Engineer: The target is restriction endonuclease subunit S from Acinetobacter, possibly a single domain: MGDKKKLIDIASIQSGLSAANQREMSEAKPGFVEVVCLTGNNLSENGLVKLKDSELKKVYVEQSRLEGHILQDQDILLMARGTNFRAALLKEYHLNIPSIASPNVFVIRCGEKILAEVLVSFINSGHGQALMDEIAIGSTVRSLSIAGLKNLEISIPEIGHQKLITSIFYANIEALTLLDKLKVQQLIAVEASLQQLMV

The starting binder is an antibody Fv: VH: QVQLVQSGAEVKKPGSSVKVSCKASGGSFYKYGISWVRQAPGQGLEWMGGIIPRYDKANYAQKFQGRVTITADESTSTAYMELSSLRSEDTAVYYCARYDSAYRGLDFWGQGTLVTVSS VL: DIVMTQSPDSLAVSLGERATINCKSSQSFPESKLYWRNPAWYQQKPGQPPKLLIYWASLRLSGVPDRFSGSGSGTDFTLTISSLQAEDVAVYYCQQKLGGIFTFGQGTKVEIK

Modelled complex:
């Protein structure tokens, strides 16, 4: 049984950059920088952040406002509002231009005690999601309370178990990727058969 | 006040190995990568490899693959670079530098360690 | 590996004049249509370790004077010193990271004319 800690004691939690500091201007302006703004659309269900061109939102931000908001490797993005509160892990190899989180997304950075993959796996588990639902407030559009999130209690496994969970996290992503490729190959095979038979 | 402090200068014979240490202080060791960059006299910067200490995951430049080993000890906030089968052309200043993915760059550098390889 | 090529190899500029250093990557990043803003730029003075100046092609690190600016995209990048000062005499390097591998340009020595 792992040691229980409040989330605020093992990680930092930050809201995404305010929309008031984001511009969709095409016009060049001194001191403003084009960045990618990651939204809920970038949080894949497999637990990774995805960066496909067709799903990227680009905004302009004054460089002085970027301090502390530029996303980095091992950042966790968590839905701050919506119908589900999934988390996704940002990997550096997805960072092709400077990126920020939208206001609808929290940024969580793990401290020394917990690996990011372990926290993502916990949040996305059935138990973790039940806890997110308990923290959520509001009527039609539900929001996670940042105060509730900070006080969330998490059991921290021993480091050996954390490394095992991390291995499972990546193995599962690889397995799901292979299943998607097989699905695509099956669809191609059916299409080729139809093309032959419907000449 | 992030600091990277490297071990002292070394004189080595051809065919031997050298292990240089890099102790980090004033920052969060677990969050950053450590890269090793060398500079031969009068030459430019040459990246050798780097490590993400928390995951014990190292990457190496192809030129050094098989001769260099990069390790880290999170408990002491220290990274190590060991270069084997030394040659005279390995005479250089060896730097460690902290990698910050927010910058995609090396934001803090050690003072450098001179390694001289001579018979 | 990607090769980063700088030009010129050395540059002599009068005090207060503009210095321009070019860096060219041997390969663009074909797996992505994203706007690409790599490299970083470093300054190295004699007997000192390198110092990061510019990251993501155009963003100045805190404390770097406004006279330093970076620009470019794709494969062609530029570091500009708008008004050269005596303390800017150094060797300048561009650096790119792709696939976990770092690559430096060969360096450009900037001197006072």
């Amino acid at each position: 049984m792992g040691d229980k800690k409040k989330l605020i004691d093992i990680a930092s939690i930050q809201s995404g950059l305010s929309a008031a500091n984001q511009r969709e201007m095409s016009e060049a302006k001194p001191g403003f920088v084009e960045v990618v703004c990651l939204t809920g659309n970038n949080l894949s269900e497999n637990g990774l952040v995805k960066l496909k061109d067709s799903e990227l939102k680009k905004v302009y931000v004054e460089q002085s406002r970027l301090e502390g908001h530029i996303l980095q490797d091992q950042d966790i993005l968590l839905m701050a509002r919506g119908t589900n509160f999934r988390a996704a892990l940002l990997k550096e190899y997805h960072l092709n231009i400077p990126s920020i989180a939208s206001p609808n997304v929290f940024v969580i950075r793990c401290g020394e005690k917990i690996l990011a993959e372990v926290l993502v796996s916990f949040i996305n588990s059935g138990h973790g999601q039940a806890l997110m639902d308990e923290i959520a407030i509001g009527s039609t559009v539900r929001s996670l309370s940042i105060a509730g999130l900070k006080n969330l209690e998490i059991s921290i496994p021993e480091i050996g178990h954390q490394k095992l969970i991390t291995s499972i996290f990546y193995a599962n992503i690889e397995a799901l990727t292979l299943l998607d490729k097989l699905k695509v190959q099956q669809l191609i095979a059916v299409e080729a058969s139809l093309q032959q038979l419907m000449v | 006040q992030v600091q990277l402090v490297q071990s002292g200068a070394e004189v080595k014979k051809p065919g031997s190995s050298v292990k240089v240490s890099c102790k980090a202080s004033g920052g969060s060791f677990y969050k950053y990568g450590i890269s090793w960059v060398r500079q031969a006299p009068g030459q430019g910067l040459e990246w050798m490899g780097g490590i993400i200490p928390r995951y014990d995951k190292a990457n190496y430049a192809q030129k050094f693959q098989g001769r260099v080993t990069i390790t880290a000890d999170e408990s002491t906030s220290t990274a190590y670079m060991e270069l084997s089968s030394l040659r005279s052309e390995d005479t250089a200043v060896y730097y460690c530098a902290r990698y910050d993915s927010a910058y995609r760059g090396l934001d803090f550098w050690g003072q450098g360690t001179l390694v001289t390889v001579s018979s | 590996d990607i090769v980063m090529t700088q030009s010129p190899d050395s540059l002599a500029v009068s005090l207060g004049e503009r210095a321009t250093i070019n860096c060219k990557s041997s390969q663009s990043f074909p797996e992505s249509k994203l706007y690409w803003r790599n490299p970083a730029w470093y300054q190295q003075k004699p007997g000192q370790p390198p110092k990061l100046l510019i990251y993501w092609a155009s963003l100045r690190l805190s404390g770097v004077p406004d006279r330093f600016s970076g620009s470019g995209s794709g494969t062609d990048f530029t570091l500009t010193i708008s008004s050269l000062q005596a303390e800017d005499v150094a060797v300048y390097y561009c650096q790119q990271k792709l696939g976990g591998i770092f690559t430096f340009g060969q360096g450009t020595k900037v001197e006072i004319k």

How does it sit?

Analyst: All structures and outcomes here are predictions, untested by experiment. H: and L: mark the heavy and light chains, each numbered sequentially, and target residues have no prefix. CDR-H3 meets I70, D73, E92 and L95, while CDR-H1 and CDR-H2 reach the G111 to E117 stretch. L:W56 lies across L95 to P98, and L:K97 forms a salt bridge with E92.

Engineer: What does L:Y35V do in CDR-L1?

Analyst: The calculation is indifferent. Tyrosine rests against I97, whereas valine meets H94, and L:N38 gains a hydrogen bond to the N96 backbone. The ring seems dispensable, and the starting design remains the incumbent.

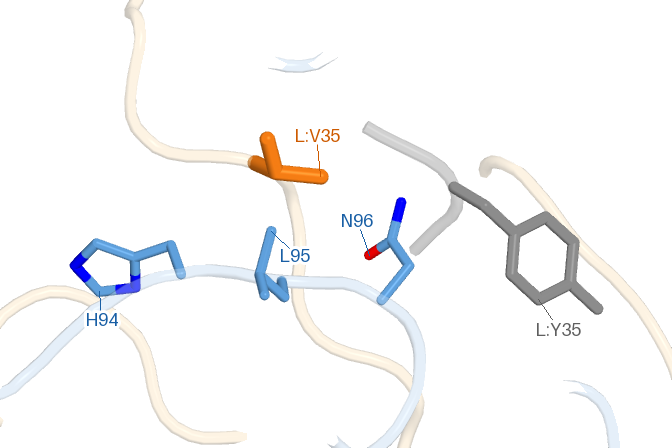
L:Y35V near H94, L95 and N96, with the old binder overlaid on the new pose, the old side chain gray, the new orange and target residues blue. Throughout, dashed lines are the polar contacts of just the one model drawn; some don't hold up in repeat predictions, and the text doesn't count them.

Engineer: And H:S101G in CDR-H3?

Analyst: It is strongly disfavored by the calculation. Serine hydrogen-bonds to the D73 backbone and touches E92. Glycine bonds to D73 through its own backbone, but loses the E92 contact, and the pose shifts. Removing the side chain may loosen the loop.

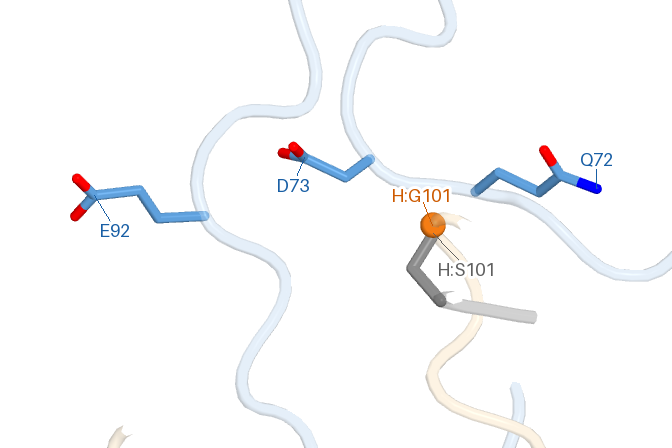
H:S101G with Q72, D73 and E92.

Engineer: What about L:R37N in CDR-L1?

Analyst: It comes out level with the incumbent. Arginine's hydrogen bond to the E34 backbone goes, and asparagine finds no lasting partner. H:Y99 also loses its bond to E92 while H:D100 gains one to Q72, so the changes may offset each other.

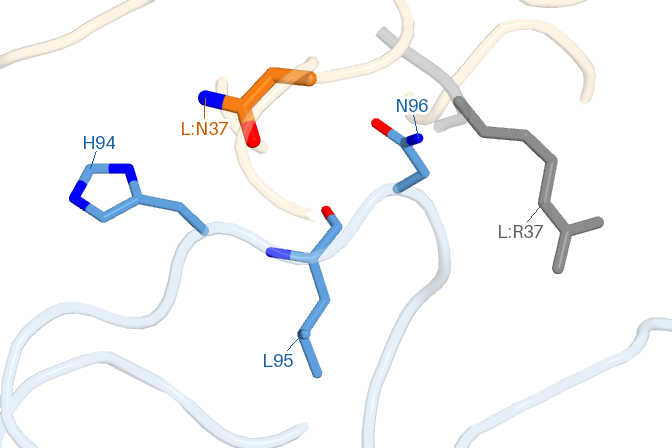
L:R37N near H94, L95 and N96, with the old binder overlaid on the new pose.

Engineer: How does H:Y55K fare in CDR-H2?

Analyst: Neither better nor worse. Tyrosine hydrogen-bonds to Q74 and E117 and leans on L115, whereas lysine ends up near the like-charged K91. The pose shifts and H:R54 gains a salt bridge with E117, which may compensate.

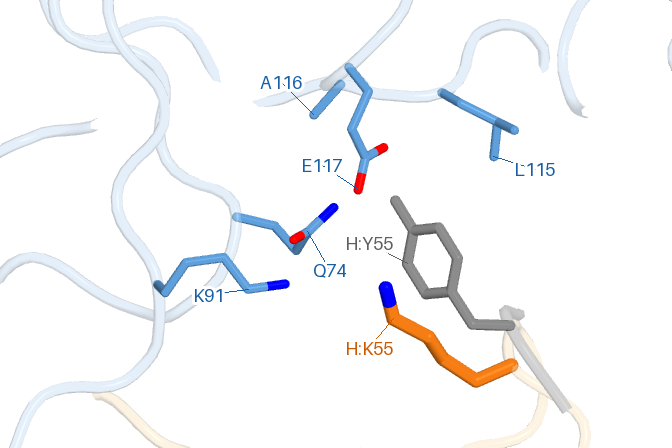
H:Y55K with Q74, K91, L115 and E117.

Engineer: Back at H:S101, what about H:S101T?

Analyst: The calculation disfavors it heavily. Threonine keeps the bond to the D73 backbone, but H:Y99 loses its hydrogen bond to E92, L:K97 its salt bridge there, and H:R104 its bond to the L95 backbone. The extra methyl plausibly disturbs a close fit. Given glycine's result too, serine seems to be the size that suits.

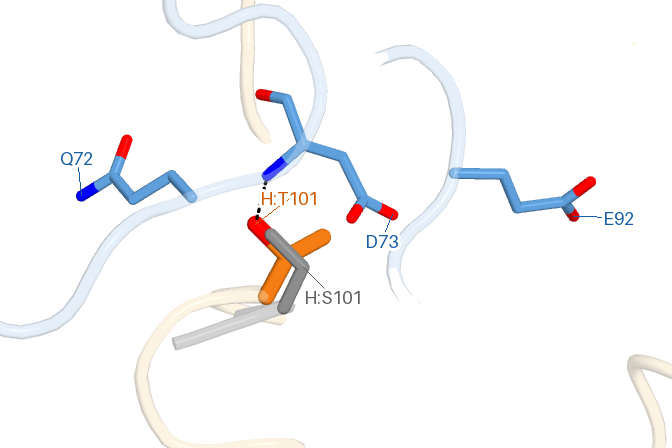
H:S101T with Q72, D73 and E92.

Engineer: And H:Y99D, in the same loop?

Analyst: This mutant is sharply disfavored. Tyrosine lies against E92 and hydrogen-bonds to it. With aspartate, the prediction settles on no reliable arrangement, so its contacts cannot be read. A short acid is presumably a poor partner for glutamate.

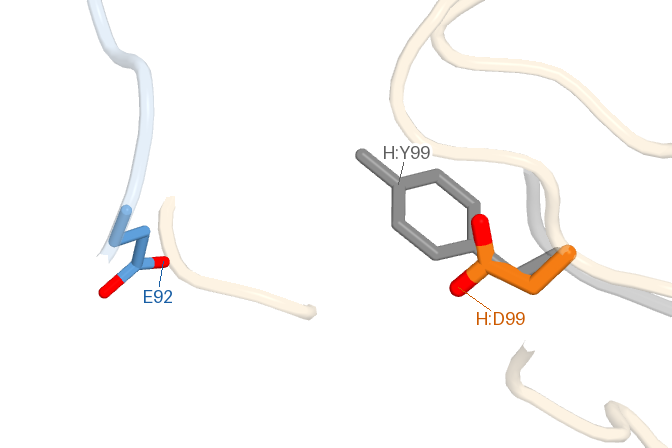
H:Y99D with E92.

Engineer: What happens with H:Y55V?

Analyst: The outcome is essentially unchanged. Valine gives up tyrosine's contacts with Q74, L115 and E117, but the pose moves, bringing H:S28 and the H:F29 backbone into hydrogen bonds with E112. As with lysine, neighbors appear to make up the loss.

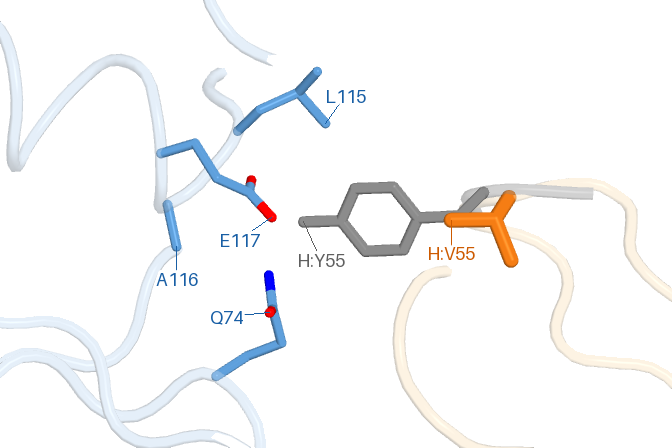
H:Y55V with Q74, L115 and E117.

Engineer: How about H:Y30N in CDR-H1?

Analyst: It ties with the incumbent. The ring covers G111 and E112, while asparagine only grazes E112. New hydrogen bonds from H:F29 to E112, H:K31 to the C110 backbone and H:Y32 to Q72 may balance that.

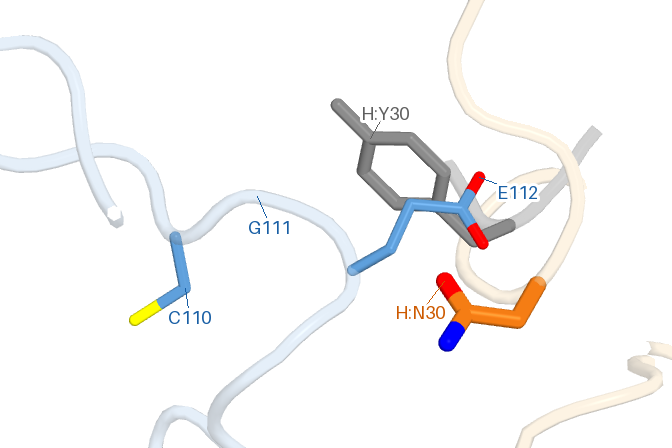
H:Y30N with C110, G111 and E112.

Engineer: What does the framework swap L:Y55S do?

Analyst: It is favored by the calculation and becomes the incumbent. Tyrosine only brushes I70, and serine makes no persistent contact. The pose shifts, however: H:Y103 settles against I70, H:Y32 hydrogen-bonds to Q72 and L:R37 to H94, while H:Y55 leaves L115. Removing the bulky ring probably lets the loops seat better.

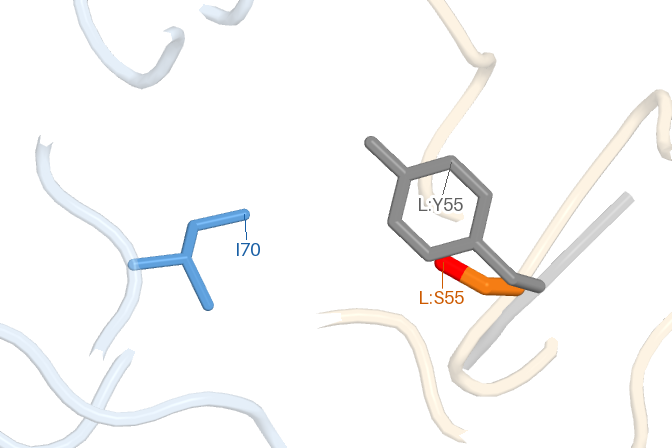
L:Y55S with I70.

Engineer: On that background, what about H:K31R in CDR-H1?

Analyst: The calculation favors it, so the incumbent now carries both swaps. Lysine merely skims Q72, R109 and C110. Arginine hydrogen-bonds to Q72 and the D73 backbone, forms a salt bridge with D75 and lies against R109. Its broad guanidinium group can serve several acceptors at once, which likely outweighs the like charge of R109 and the lost contact between H:S101 and E92.

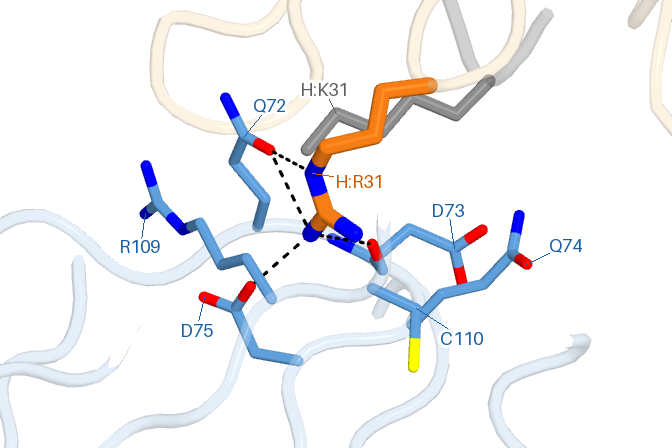
H:K31R with Q72, D73, D75 and R109.

Engineer: And H:Y99H?

Analyst: It is disfavored by a wide margin. Histidine keeps neither tyrosine's hydrogen bond to E92 nor its packing there. Since it brings no negative charge, repulsion alone cannot explain this position, and tyrosine's reach and bulk probably matter.

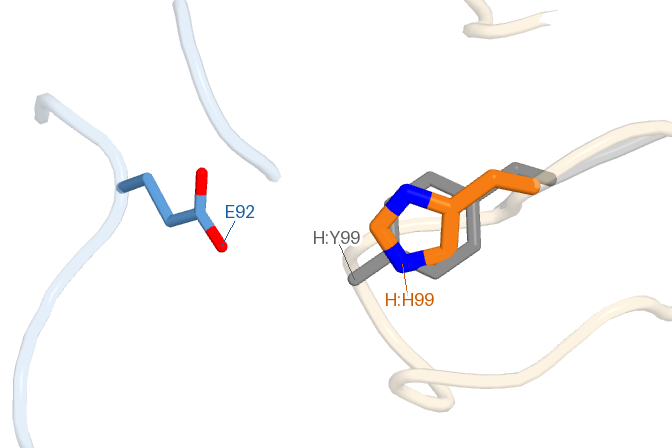
H:Y99H with E92.

Engineer: What about L:L34F in CDR-L1?

Analyst: There is no real change. In the incumbent, leucine lightly touches H94 and L95, whereas phenylalanine rests on D53. Trading one modest contact for another apparently adds little.

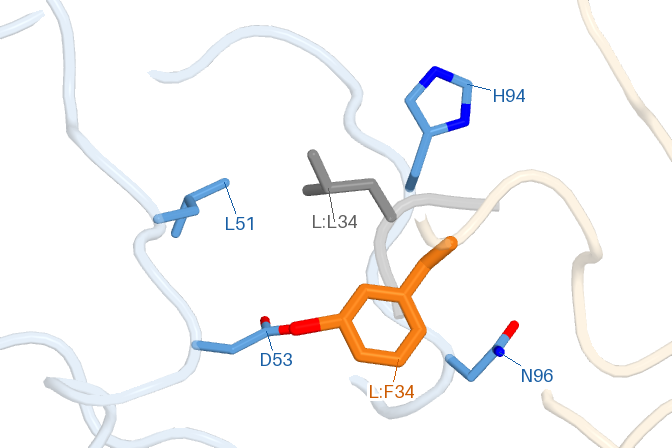
L:L34F with L51, D53, H94 and N96.

Engineer: And L:F29R, in that loop too?

Analyst: The calculation has no preference. Neither side chain holds a contact with the target, so the new charge has no partner there. Elsewhere, H:Y55 exchanges its bond to Q74 for one to K91, and L:L59 leaves V33.

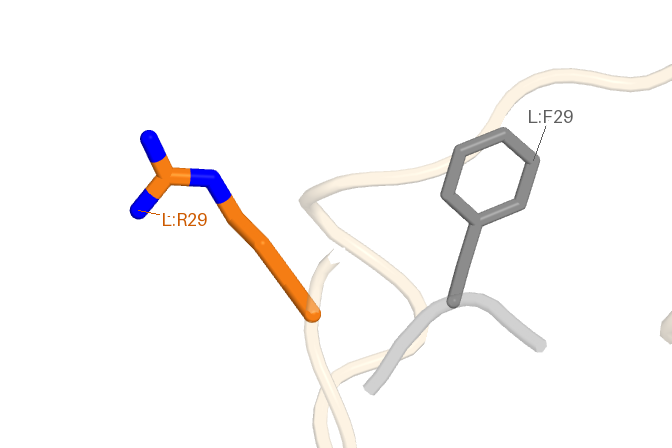
L:F29R, with the old binder overlaid on the new pose and no target residue close enough to draw.

Engineer: How does H:S28N do in CDR-H1?

Analyst: It draws even with the incumbent. Serine has no stable contact, while asparagine hydrogen-bonds to the C110 and G111 backbones and meets E112. Meanwhile H:Y55 trades E117 for K91 and L:L59 leaves V33, perhaps cancelling the gain.

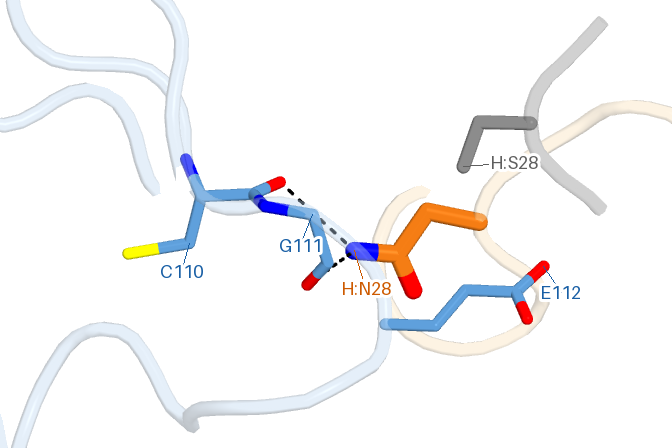
H:S28N with C110, G111 and E112.

Engineer: What does H:Y99D do on the present incumbent?

Analyst: Again it is strongly disfavored. Aspartate fails to engage E92, and neighboring H:D100 loses its hydrogen bond to Q72. Like histidine, it seems too short to stand in for tyrosine, and its charge may add to the cost.

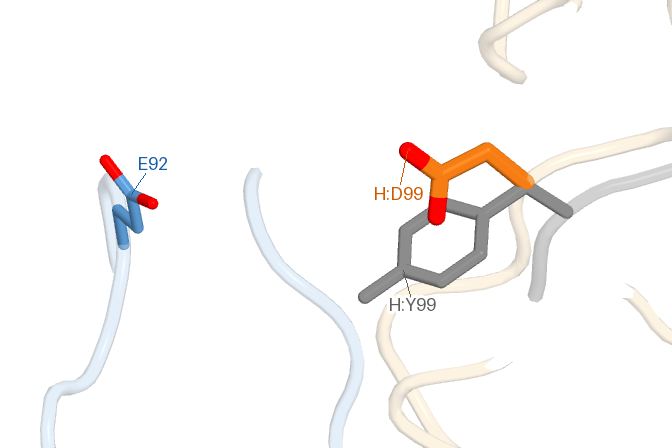
H:Y99D on the updated incumbent, with E92.

Engineer: And L:G99N in CDR-L3?

Analyst: It makes no appreciable difference. Glycine stays clear of the target and asparagine just brushes H94, probably too lightly to matter. The incumbent stands.

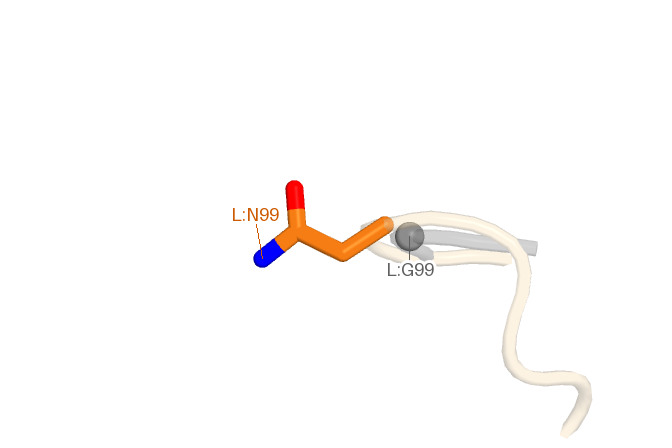
L:G99N, with no target residue close enough to draw.

Engineer: Which design comes out best overall?

Analyst: The one carrying L:Y55S+H:K31R, which the calculation favors far above the start, with a confidently predicted interface: VH: QVQLVQSGAEVKKPGSSVKVSCKASGGSFYRYGISWVRQAPGQGLEWMGGIIPRYDKANYAQKFQGRVTITADESTSTAYMELSSLRSEDTAVYYCARYDSAYRGLDFWGQGTLVTVSS VL: DIVMTQSPDSLAVSLGERATINCKSSQSFPESKLYWRNPAWYQQKPGQPPKLLISWASLRLSGVPDRFSGSGSGTDFTLTISSLQAEDVAVYYCQQKLGGIFTFGQGTKVEIK

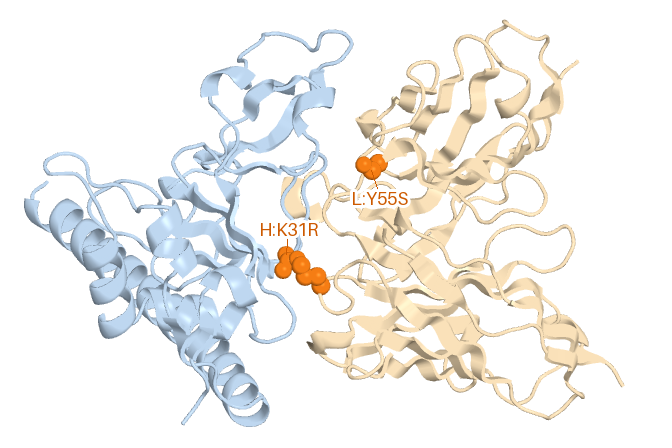
The final complex, with the target pale blue, the binder pale orange and side chains that differ from the start as orange spheres.

Engineer: So what does this target want from a binder?

Analyst: The predictions favor a polar core around E92 and Q72 to D75. That means tyrosine at H:99 reaching E92, serine at H:101 bonding to the D73 backbone, and arginine at H:31 spanning Q72, D73 and D75. They also favor a small side chain at L:55, apparently making room for H:Y103 against I70.

In the best model, L:K97 pairs with E92, H:R104 bonds to the Y93 and L95 backbones, and L:W56 covers Y93 and N96 to P98, though no swap tests these positions. H:S28, H:Y30, H:Y55 and the sampled sites in CDR-L1 and CDR-L3 tolerate change without a predicted gain, even when new hydrogen bonds appear. The changes to avoid are in CDR-H3: shorter side chains such as aspartate or histidine at H:99, and removing or branching the side chain at H:101.